Editing an antibody Fv against a four helix bundle protein

The target is a four helix bundle protein, or possibly one domain of it: MIRHSRAYAIAKAEVTYLTEFRKSKKAILFASAIGNTVADKENYAYGHPEYVKLLKDLEKAVVEAERLKWMLTAAQARIDIYRTQEASNRALDRNTQ

The starting Fv, numbered sequentially along each chain, is: VH: EVQLVQSGAEVKKPGASVKVSCKASGYTITNYPMYWVRQAPGQGLEWIGEIYSGYGYINFNEKFKSRATLTVDTSTSTAYLELSSLRSEDTAVYYCARIGENTYWGQGTLVTVSS VL: DIQMTQSPSSLSASVGDRVTITCKASQNISKWLAWFQQKPGKAPKGLIRSATTLQSGVPSRFSGSGSGTDFTLTISSLQPEDFATYYCQQEYSSPRTFGQGTKVEIK

Backbone model:
């Protein structure tokens, strides 16, 4: 539980980082671009394989964060079931006499 | 006009560090990425890394990542490459280059590493 | 790392000759290739970016072609000032690797 919660926090931070870095990467590629117009520079930046790679990296980060989110949800459901069973067992132990 | 003027030649012993400067004029240094490239005597060109100081972006060739530091001092419009733990194979001419609509190169800085 | 292989390693040609230099990438790099000229004792000078786009101030006798893995720099009529070493560089990904160079000598 604690290990998965920490892993989820790290994965969510990666999504946030890549989302902001994508904007920075676009600006860097735009500044590096050859071309005379804003449109030419935009085409260079958005079409650049490093920008496309960042989009793919962001996709992977989102998938991993979502996977960990669902694992935490399932683990909490199992803990809730266990706590219900333990409360019933303790009540039975207390009442059997 | 855009100009990149680099510091003078240096002679270093193995294990030392060197810091090469690249003073930019004719443009705002934070608005463009800058490459660092080296060329060993009689050899081809080798890309060291890049810095875009306006976004705090630095990216290295993995070969140099543990020993190289790139910085920019915006008050003096000067970029720096620092390379530590020097070896004889680090003997080379080191260049800065500003990437953009056109590419401008510094004149090069010879760093000689000898025992 | 993407390997860039130039051929030939050197060539000799006469003034007026058509000179062709090739550059091969170890993987598809689309159009993301630059060509540079370097004269002895000088910094490199940019000639071409994005495989075919001539840089400002570069004579029209220089041209670039190709995409994917195979690229060509052509000098349509070699001039005495074209004695230099020519390098390709991929701009596709980090590290931005260079070819080993092609030395062009004037007979």
């Amino acid at each position: 539980m604690i290990r998965h919660s920490r892993a989820y926090a790290i994965a969510k931070a990666e999504v946030t980082y890549l989302t902001e870095f994508r904007k920075s990467k676009k600006a860097i590629l735009f500044a590096s671009a050859i071309g005379n117009t804003v449109a030419d520079k935009e085409n260079y930046a958005y079409g650049h394989p490093e920008y496309v790679k960042l989009l793919k990296d962001l996709e992977k980060a989102v998938v991993e964060a979502e996977r960990l989110k669902w694992m935490l949800t399932a683990a909490q459901a199992r803990i809730d079931i266990y706590r219900t069973q333990e409360a019933s067992n303790r009540a039975l132990d207390r009442n059997t006499q | 006009e855009v100009q990149l003027v680099q510091s003078g030649a240096e002679v270093k012993k193995p294990g030392a560090s060197v810091k090469v400067s690249c003073k930019a004029s004719g443009y705002t240094i934070t608005n463009y990425p800058m490459y660092w490239v080296r060329q060993a005597p009689g050899q081809g060109l080798e890309w060291i890394g890049e810095i875009y100081s306006g976004y705090g972006y630095i990216n290295f060739n993995e070969k140099f990542k543990s020993r190289a530091t790139l910085t920019v001092d915006t008050s003096t419009s000067t970029a720096y490459l620092e390379l530590s733990s020097l070896r004889s194979e680090d003997t080379a001419v080191y260049y800065c280059a500003r990437i953009g609509e056109n590419t401008y190169w510094g004149q090069g800085t010879l760093v000689t590493v000898s025992s | 790392d993407i390997q860039m292989t130039q051929s030939p390693s050197s060539l000799s040609a006469s003034v007026g000759d058509r000179v062709t230099i090739t550059c091969k990438a170890s993987q598809n790099i689309s159009k993301w290739l630059a060509w540079f000229q370097q004269k002895p004792g000088k910094a490199p000078k940019g000639l071409i970016r994005s495989a075919t786009t001539l840089q400002s101030g570069v004579p029209s006798r220089f041209s670039g072609s190709g995409s994917g893995t195979d690229f060509t720099l052509t000098i349509s009529s070699l001039q005495p000032e074209d004695f230099a070493t020519y390098y390709c560089q991929q701009e596709y990904s980090s590290p931005r690797t260079f070819g080993q160079g092609t030395k062009v000598e004037i007979k």

All structures and effects on binding here are computed rather than measured, and they may be mistaken.

The first mutant is heavy-chain Tyr52His + heavy-chain Tyr57Ile + light-chain Arg96Gly. Tyr52 rests on target Ile28 and Ala31, Tyr57 lies against target Phe21 and Ile28 and hydrogen-bonds to target Lys25, and Arg96 forms a salt bridge with target Glu50. The mutant is a far poorer predicted binder than the starting design. It cannot be placed reliably on the target, perhaps because it gives up both tyrosines and a charge pair at once.

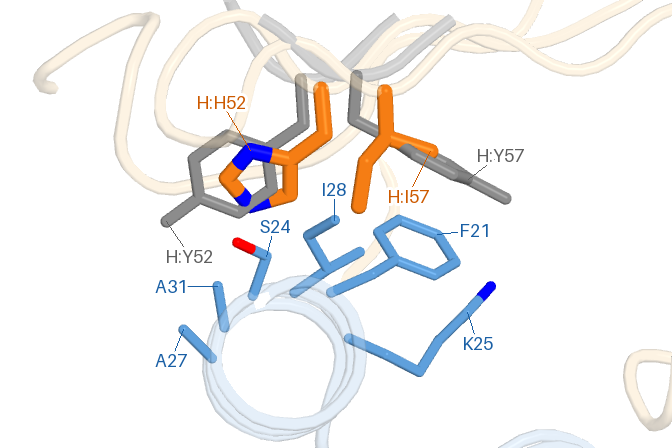
Heavy-chain Tyr57Ile + Tyr52His are overlaid on the earlier pose, with old side chains gray, new ones orange, and target Phe21, Ser24, Lys25, Ala27, Ile28 and Ala31 blue. Dashes in these pictures mark polar contacts in a single prediction; the text follows the consensus of the predictions, so the two can differ.

Heavy-chain Tyr55Val replaces a ring that touches target Ser24 and Ala27. This is a better predicted binder and becomes the best design so far. Valine keeps both contacts, while heavy-chain Tyr57 now reaches target Ser24 and heavy-chain Glu50 meets target Ile28. A compact side chain probably lets its neighbours settle closer to the target helix.

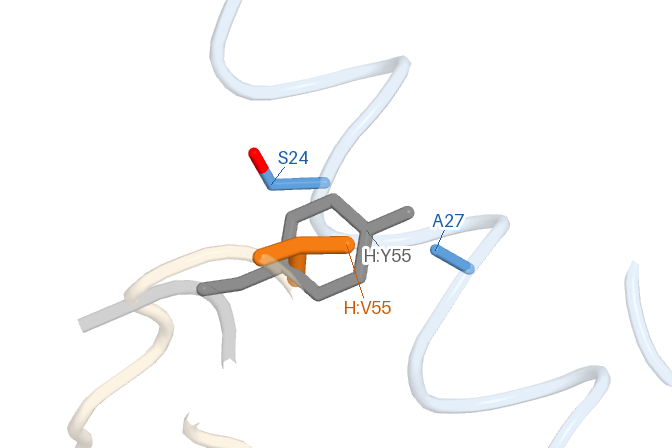
Heavy-chain Tyr55Val is shown beside target Ser24 and Ala27.

Next comes heavy-chain Tyr57Asp + light-chain Arg49Tyr + light-chain Tyr92Phe. Tyr57 covers target Phe21, Ser24, Lys25 and Ile28, and Tyr92 touches target Pro49. Arg49, a framework residue, leans on target Ile34 and hydrogen-bonds to target Tyr44 and the backbone of target Ser32. The result is a much poorer predicted binder, with no dependable bound structure. Losing the Tyr57 ring or the arginine's hydrogen bonds could each be responsible.

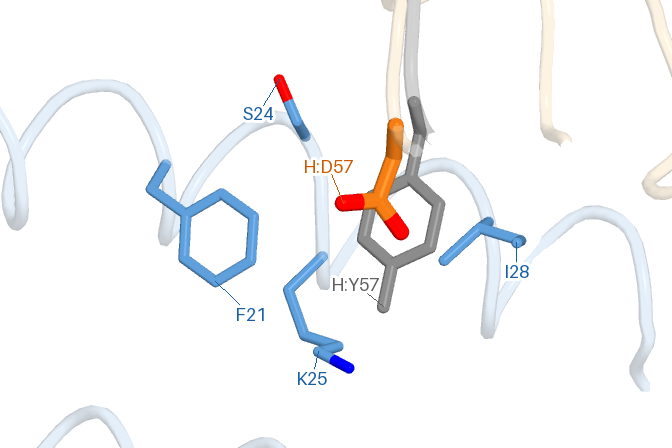
Heavy-chain Tyr57Asp is overlaid on the earlier pose near target Phe21, Ser24, Lys25 and Ile28.

Heavy-chain Gly54Ala + light-chain Ser50Thr + light-chain Ser93Asn alters the edges of the interface. Gly54 has no lasting target contact, Ser50 grazes target Ile34 and Tyr44, and Ser93 grazes target Glu50. Together the edits give a better predicted binder, and all are carried forward. Thr50 now sits against target Tyr44, while Ala54 and Asn93 gain no contacts. Threonine's extra methyl group meeting the ring is a plausible cause, though no mutant isolates it.

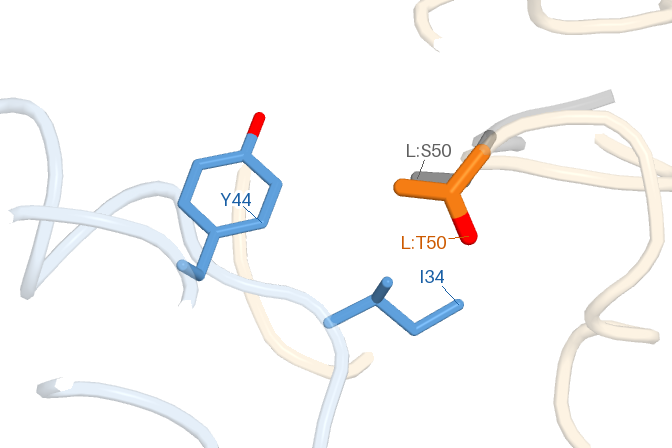
Light-chain Ser50Thr is shown with target Ile34 and Tyr44.

Heavy-chain Tyr52Phe removes the hydroxyl from a CDR-H2 ring that lies on target Ala27, Ile28 and Ala31. As a predicted binder the mutant is about level with the best design so far, which keeps its tyrosine. Phenylalanine touches the same residues, suggesting that the hydroxyl adds little on this nonpolar patch.

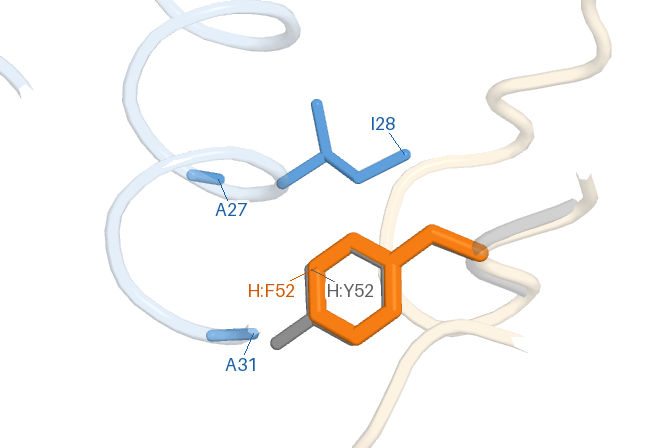
Heavy-chain Tyr52Phe is shown with target Ala27, Ile28 and Ala31.

In heavy-chain Val55Tyr + heavy-chain Ile58Thr + light-chain Asn93Ser, the outgoing valine touches target Ser24 and Ala27, the isoleucine has no stable target contact, and the asparagine brushes target Glu50. This mutant is a poorer predicted binder. Tyr55 keeps valine's partners, but heavy-chain Pro33 and Glu50 lose target Ile28, and heavy-chain Tyr57 no longer lies against target Lys25. That fits the idea that bulk at position 55 holds the neighbours away, although the other edits may contribute.

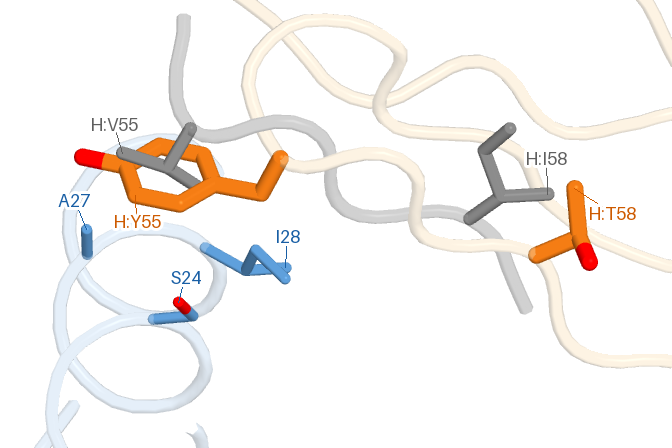
Heavy-chain Val55Tyr + Ile58Thr are shown with target Ser24, Ala27 and Ile28.

Heavy-chain Tyr32Pro + heavy-chain Ile99Arg + light-chain Trp32Gln spans three loops. Tyr32 skims target Ala31, Ile99 touches target Ser32, and Trp32 spreads across target Tyr44, Gly47, His48 and Pro49. A far poorer predicted binder results, and its position on the target is uncertain. Proline may distort CDR-H1, arginine may crowd CDR-H3, and glutamine offers less surface than tryptophan.

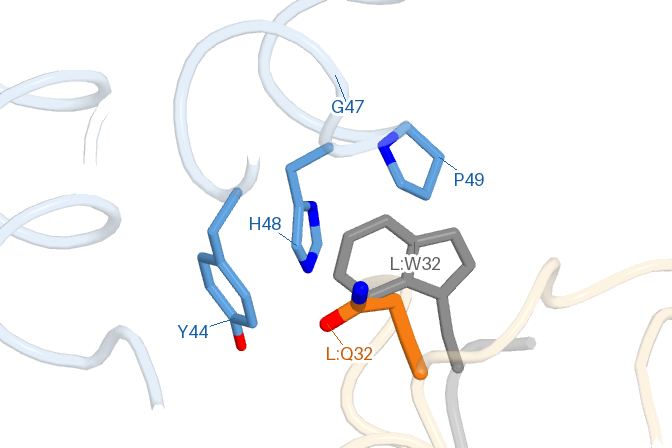
Light-chain Trp32Gln is overlaid on the earlier pose near target Tyr44, Gly47, His48 and Pro49.

Heavy-chain Tyr57Lys changes only the residue that covers target Phe21, Ser24, Lys25 and Ile28 and hydrogen-bonds to that lysine. It makes a far poorer predicted binder, for which no reliable complex emerges. Here the loss belongs to a single edit. A flexible lysine probably cannot replace the flat ring, and it would bring positive charge close to target Lys25.

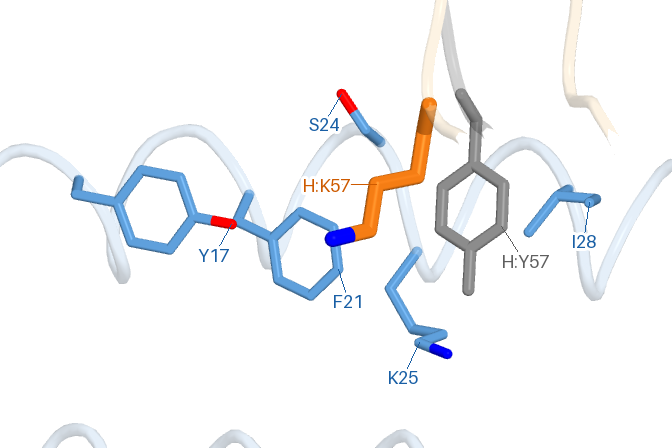
Heavy-chain Tyr57Lys is overlaid on the earlier pose near target Tyr17, Phe21, Ser24, Lys25 and Ile28.

The next mutant carries heavy-chain Asn31Arg + Tyr52Phe + Ile99Asn. Asn31 just reaches target Ala31, Tyr52 lies on target Ala27, Ile28 and Ala31, and Ile99 meets target Ser32. It is a better predicted binder and takes over as the best design so far. Asn99 still touches target Ser32, and the adjacent heavy-chain Gly100 gains a backbone-to-backbone hydrogen bond with that serine. Arg31 stays peripheral, Phe52 leaves target Ala31, and heavy-chain Val55 shifts from target Ala27 to Ile28. Heavy-chain Pro33 and Glu50 lose target Ser32 and Ile28, respectively. Asparagine may help CDR-H3 align its backbone with the target, but the gain can only be assigned to the edits as a group.

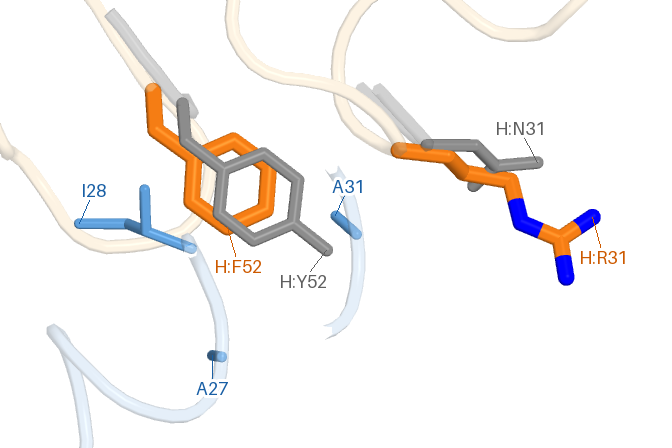
Heavy-chain Tyr52Phe + Asn31Arg are shown with target Ala27, Ile28 and Ala31.

Heavy-chain Phe52Tyr + Tyr57Leu + Asn99Asp follows. Phe52 touches target Ala27 and Ile28, Tyr57 engages target Phe21, Lys25 and Ile28, and Asn99 sits against target Ser32. This is a much poorer predicted binder, lacking a trustworthy placement. Since tyrosine and phenylalanine were interchangeable at position 52 earlier, suspicion falls on leucine, whose side chain cannot hydrogen-bond to target Lys25, and on the new charge at position 99.

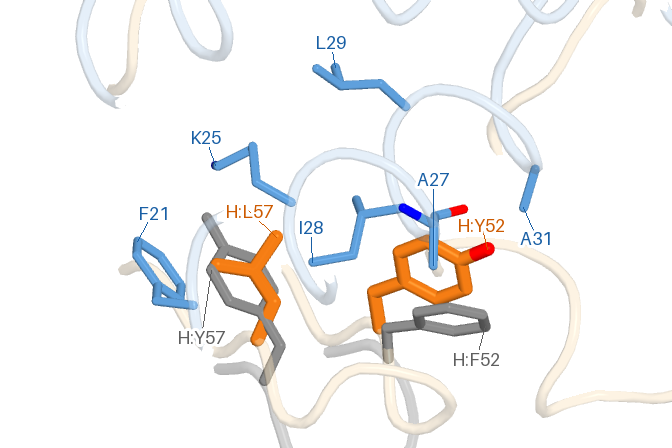
Heavy-chain Tyr57Leu + Phe52Tyr are overlaid on the earlier pose near target Phe21, Lys25, Ala27, Ile28, Leu29 and Ala31.

Heavy-chain Val55Ile + heavy-chain Glu101Asp + light-chain Arg96Ser changes the valine lying on target Ser24 and Ile28, along with the salt-bridge partners of target Lys41 and Glu50. The mutant is a far poorer predicted binder, and its binding mode is unresolved. Aspartate keeps the charge but may fall short of target Lys41, while serine has no charge to offer target Glu50.

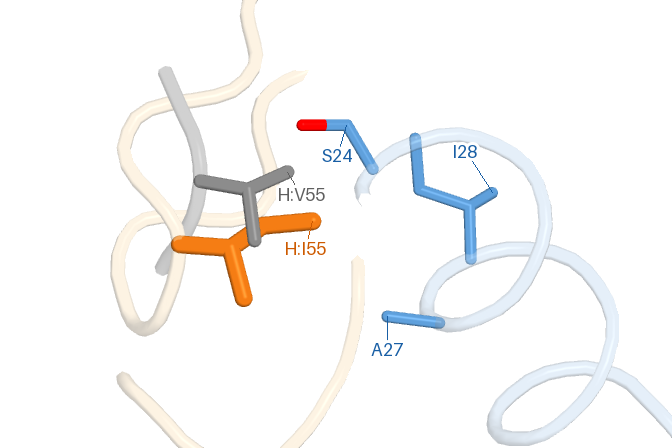
Heavy-chain Val55Ile is shown with target Ser24, Ala27 and Ile28.

Another mutant combines heavy-chain Val55Phe + heavy-chain Thr103Asp + light-chain Asn93Ser. Val55 touches target Ser24 and Ile28, Thr103 makes no persistent target contact, and Asn93 brushes target Glu50. The combination is a poorer predicted binder. Phe55 meets target Ser24 and Ala27, heavy-chain Phe52 slides from target Ala27 to Ala31, and heavy-chain Asn99 and Gly100 both lose target Ser32. A ring at position 55 again seems to shift the heavy chain, though the accompanying edits cannot be ruled out.

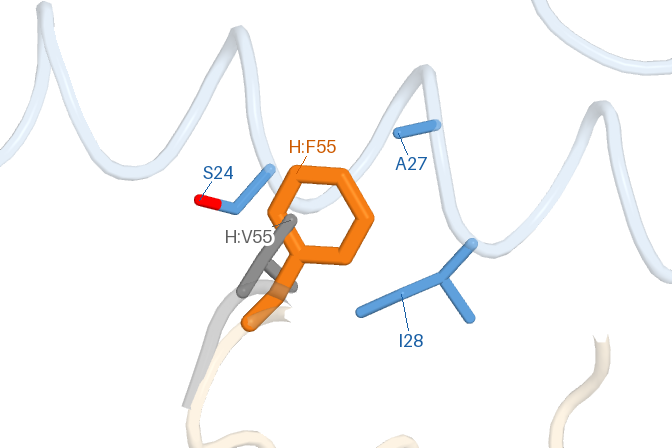
Heavy-chain Val55Phe is shown with target Ser24, Ala27 and Ile28.

Light-chain Arg49Gln + Glu91Pro + Arg96Lys replaces three charged residues. Arg49 engages target Ser32, Ile34 and Tyr44, the backbone of Glu91 hydrogen-bonds to target His48, and Arg96 pairs with target Glu50. What emerges is a far poorer predicted binder with no well-defined complex. Glutamine has less reach than arginine, proline restricts the backbone, and lysine presents its charge differently, so any of them might be the cause.

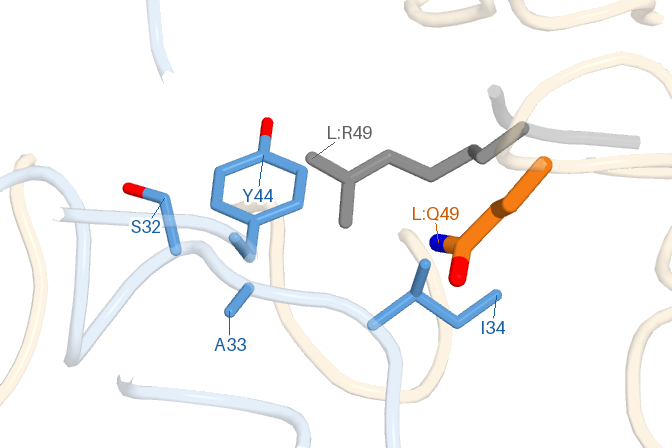
Light-chain Arg49Gln is overlaid on the earlier pose near target Ser32, Ala33, Ile34 and Tyr44.

With heavy-chain Arg31Asn + Val55Ile + Gly100Phe, the edits fall on an arginine grazing target Ala31, a valine against target Ser24 and Ile28, and a glycine hydrogen-bonded to the backbone of target Ser32. The mutant is a much poorer predicted binder and cannot be positioned with confidence. A ring probably does not fit where the two backbones approach so closely.

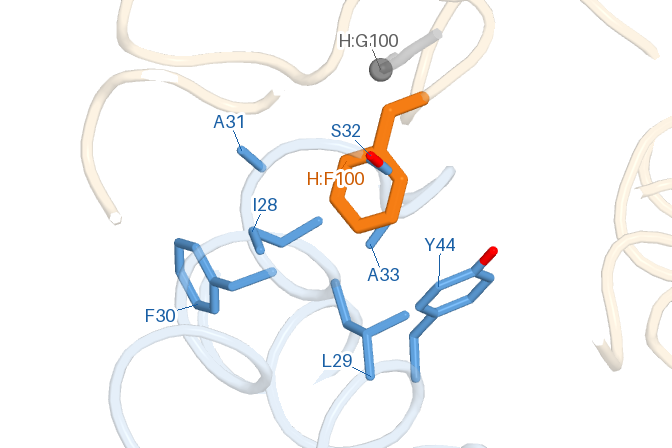
Heavy-chain Gly100Phe is overlaid on the earlier pose near target Ile28 through Ala33 and Tyr44.

Heavy-chain Arg31Ser + heavy-chain Asn99Tyr + light-chain Ser94Tyr comes next. Asn99 rests on target Ser32, while Arg31 and Ser94 only skim target Ala31 and Glu50, respectively. It is a far poorer predicted binder. Tyr94 gains contact and a hydrogen bond with target Glu50, Tyr99 still touches target Ser32, and heavy-chain Pro33 and Phe52 pick up target Ser32 and Ala31. However, the heavy-chain Gly100 hydrogen bond disappears, heavy-chain Glu101 no longer lies against target Lys41, and light-chain Trp32 loses target Gly47. The bulky newcomers appear to make their contacts at the expense of more valuable ones.

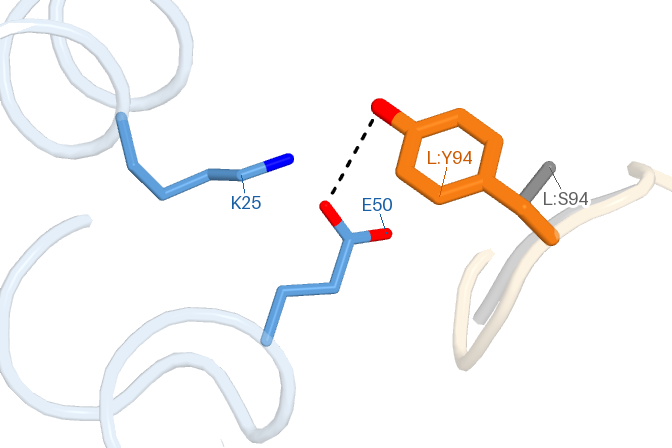
Light-chain Ser94Tyr is shown with target Lys25 and Glu50.

Heavy-chain Gly100Leu adds a side chain to the CDR-H3 residue whose backbone pairs with that of target Ser32. This edit alone yields a far poorer predicted binder. Leucine finds no lasting contact, the hydrogen bond is gone, and heavy-chain Asn99 and Glu101 lose their close fit against target Ser32 and Lys41. Contacts also shuffle around CDR-H2. The likely explanation is that the loop needs glycine's small size or backbone freedom to approach the target.

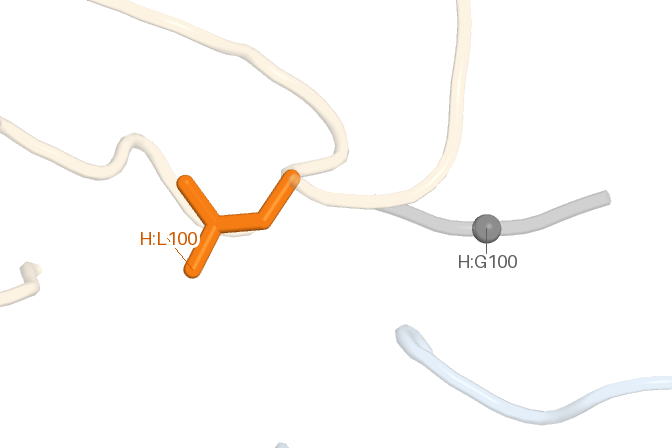
Heavy-chain Gly100Leu is shown with the earlier binder overlaid on the new pose and no target residues drawn.

Light-chain Trp32Gln, now by itself, replaces the CDR-L1 ring system covering target Tyr44, Gly47, His48 and Pro49. The mutant is a poorer predicted binder than the best design so far. Glutamine hydrogen-bonds to target Tyr44 and His48 and keeps target Pro49, and heavy-chain Phe52 gains target Ala31. The new hydrogen bonds, which must compete with water, apparently do not repay the loss of tryptophan's broad surface.

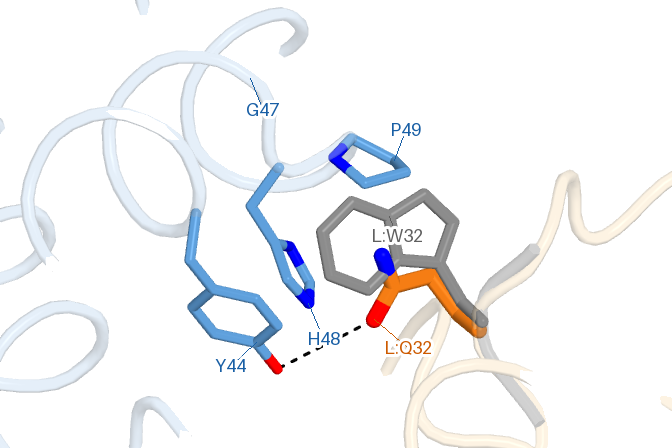
Light-chain Trp32Gln is shown with target Tyr44, Gly47, His48 and Pro49.

The best design overall carries heavy-chain Asn31Arg + Tyr52Phe + Gly54Ala + Tyr55Val + Ile99Asn and light-chain Ser50Thr + Ser93Asn. It is a far better predicted binder than the starting design, and its interface is modelled with moderate confidence.

Its sequence is: VH: EVQLVQSGAEVKKPGASVKVSCKASGYTITRYPMYWVRQAPGQGLEWIGEIFSAVGYINFNEKFKSRATLTVDTSTSTAYLELSSLRSEDTAVYYCARNGENTYWGQGTLVTVSS VL: DIQMTQSPSSLSASVGDRVTITCKASQNISKWLAWFQQKPGKAPKGLIRTATTLQSGVPSRFSGSGSGTDFTLTISSLQPEDFATYYCQQEYNSPRTFGQGTKVEIK

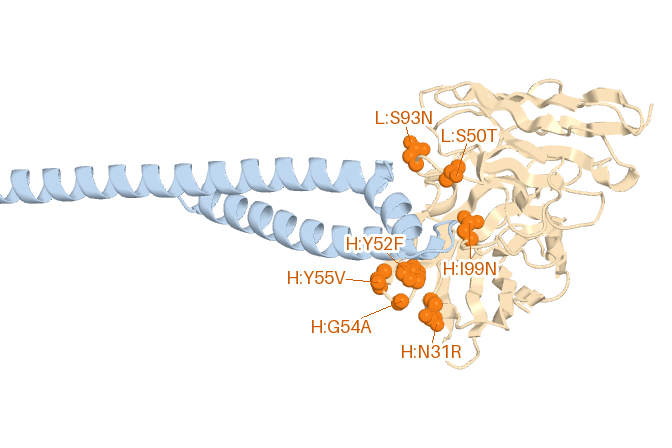
The whole final complex shows the target in pale blue and the binder in pale orange, with side chains that differ from the start as orange spheres.

Along the target helix from Phe21 to Ala31, the predictions favor tyrosine at heavy-chain 57, with its ring on target Phe21 and Ile28 and a hydrogen bond to target Lys25. Every mutant lacking it is a far poorer predicted binder, although only lysine is tested alone. Heavy-chain 52 accepts phenylalanine or tyrosine, whereas heavy-chain 55 does better with valine than with a ring. Near target Ser32, the predictions favor glycine at heavy-chain 100 and its backbone hydrogen bond. Asparagine at heavy-chain 99 and threonine at light-chain 50 also appear suitable, on the evidence of grouped edits.

Across target Tyr44, Gly47, His48 and Pro49, the predictions favor a broad tryptophan at light-chain 32. Grouped edits also support keeping heavy-chain Glu101 opposite target Lys41, light-chain Arg96 opposite target Glu50, and light-chain Arg49 bridging target Ser32 and Tyr44. They argue against adding bulk at heavy-chain 55, 99 or 100, replacing the central aromatic residues with polar ones, or gaining a new hydrogen bond at the cost of the surrounding fit.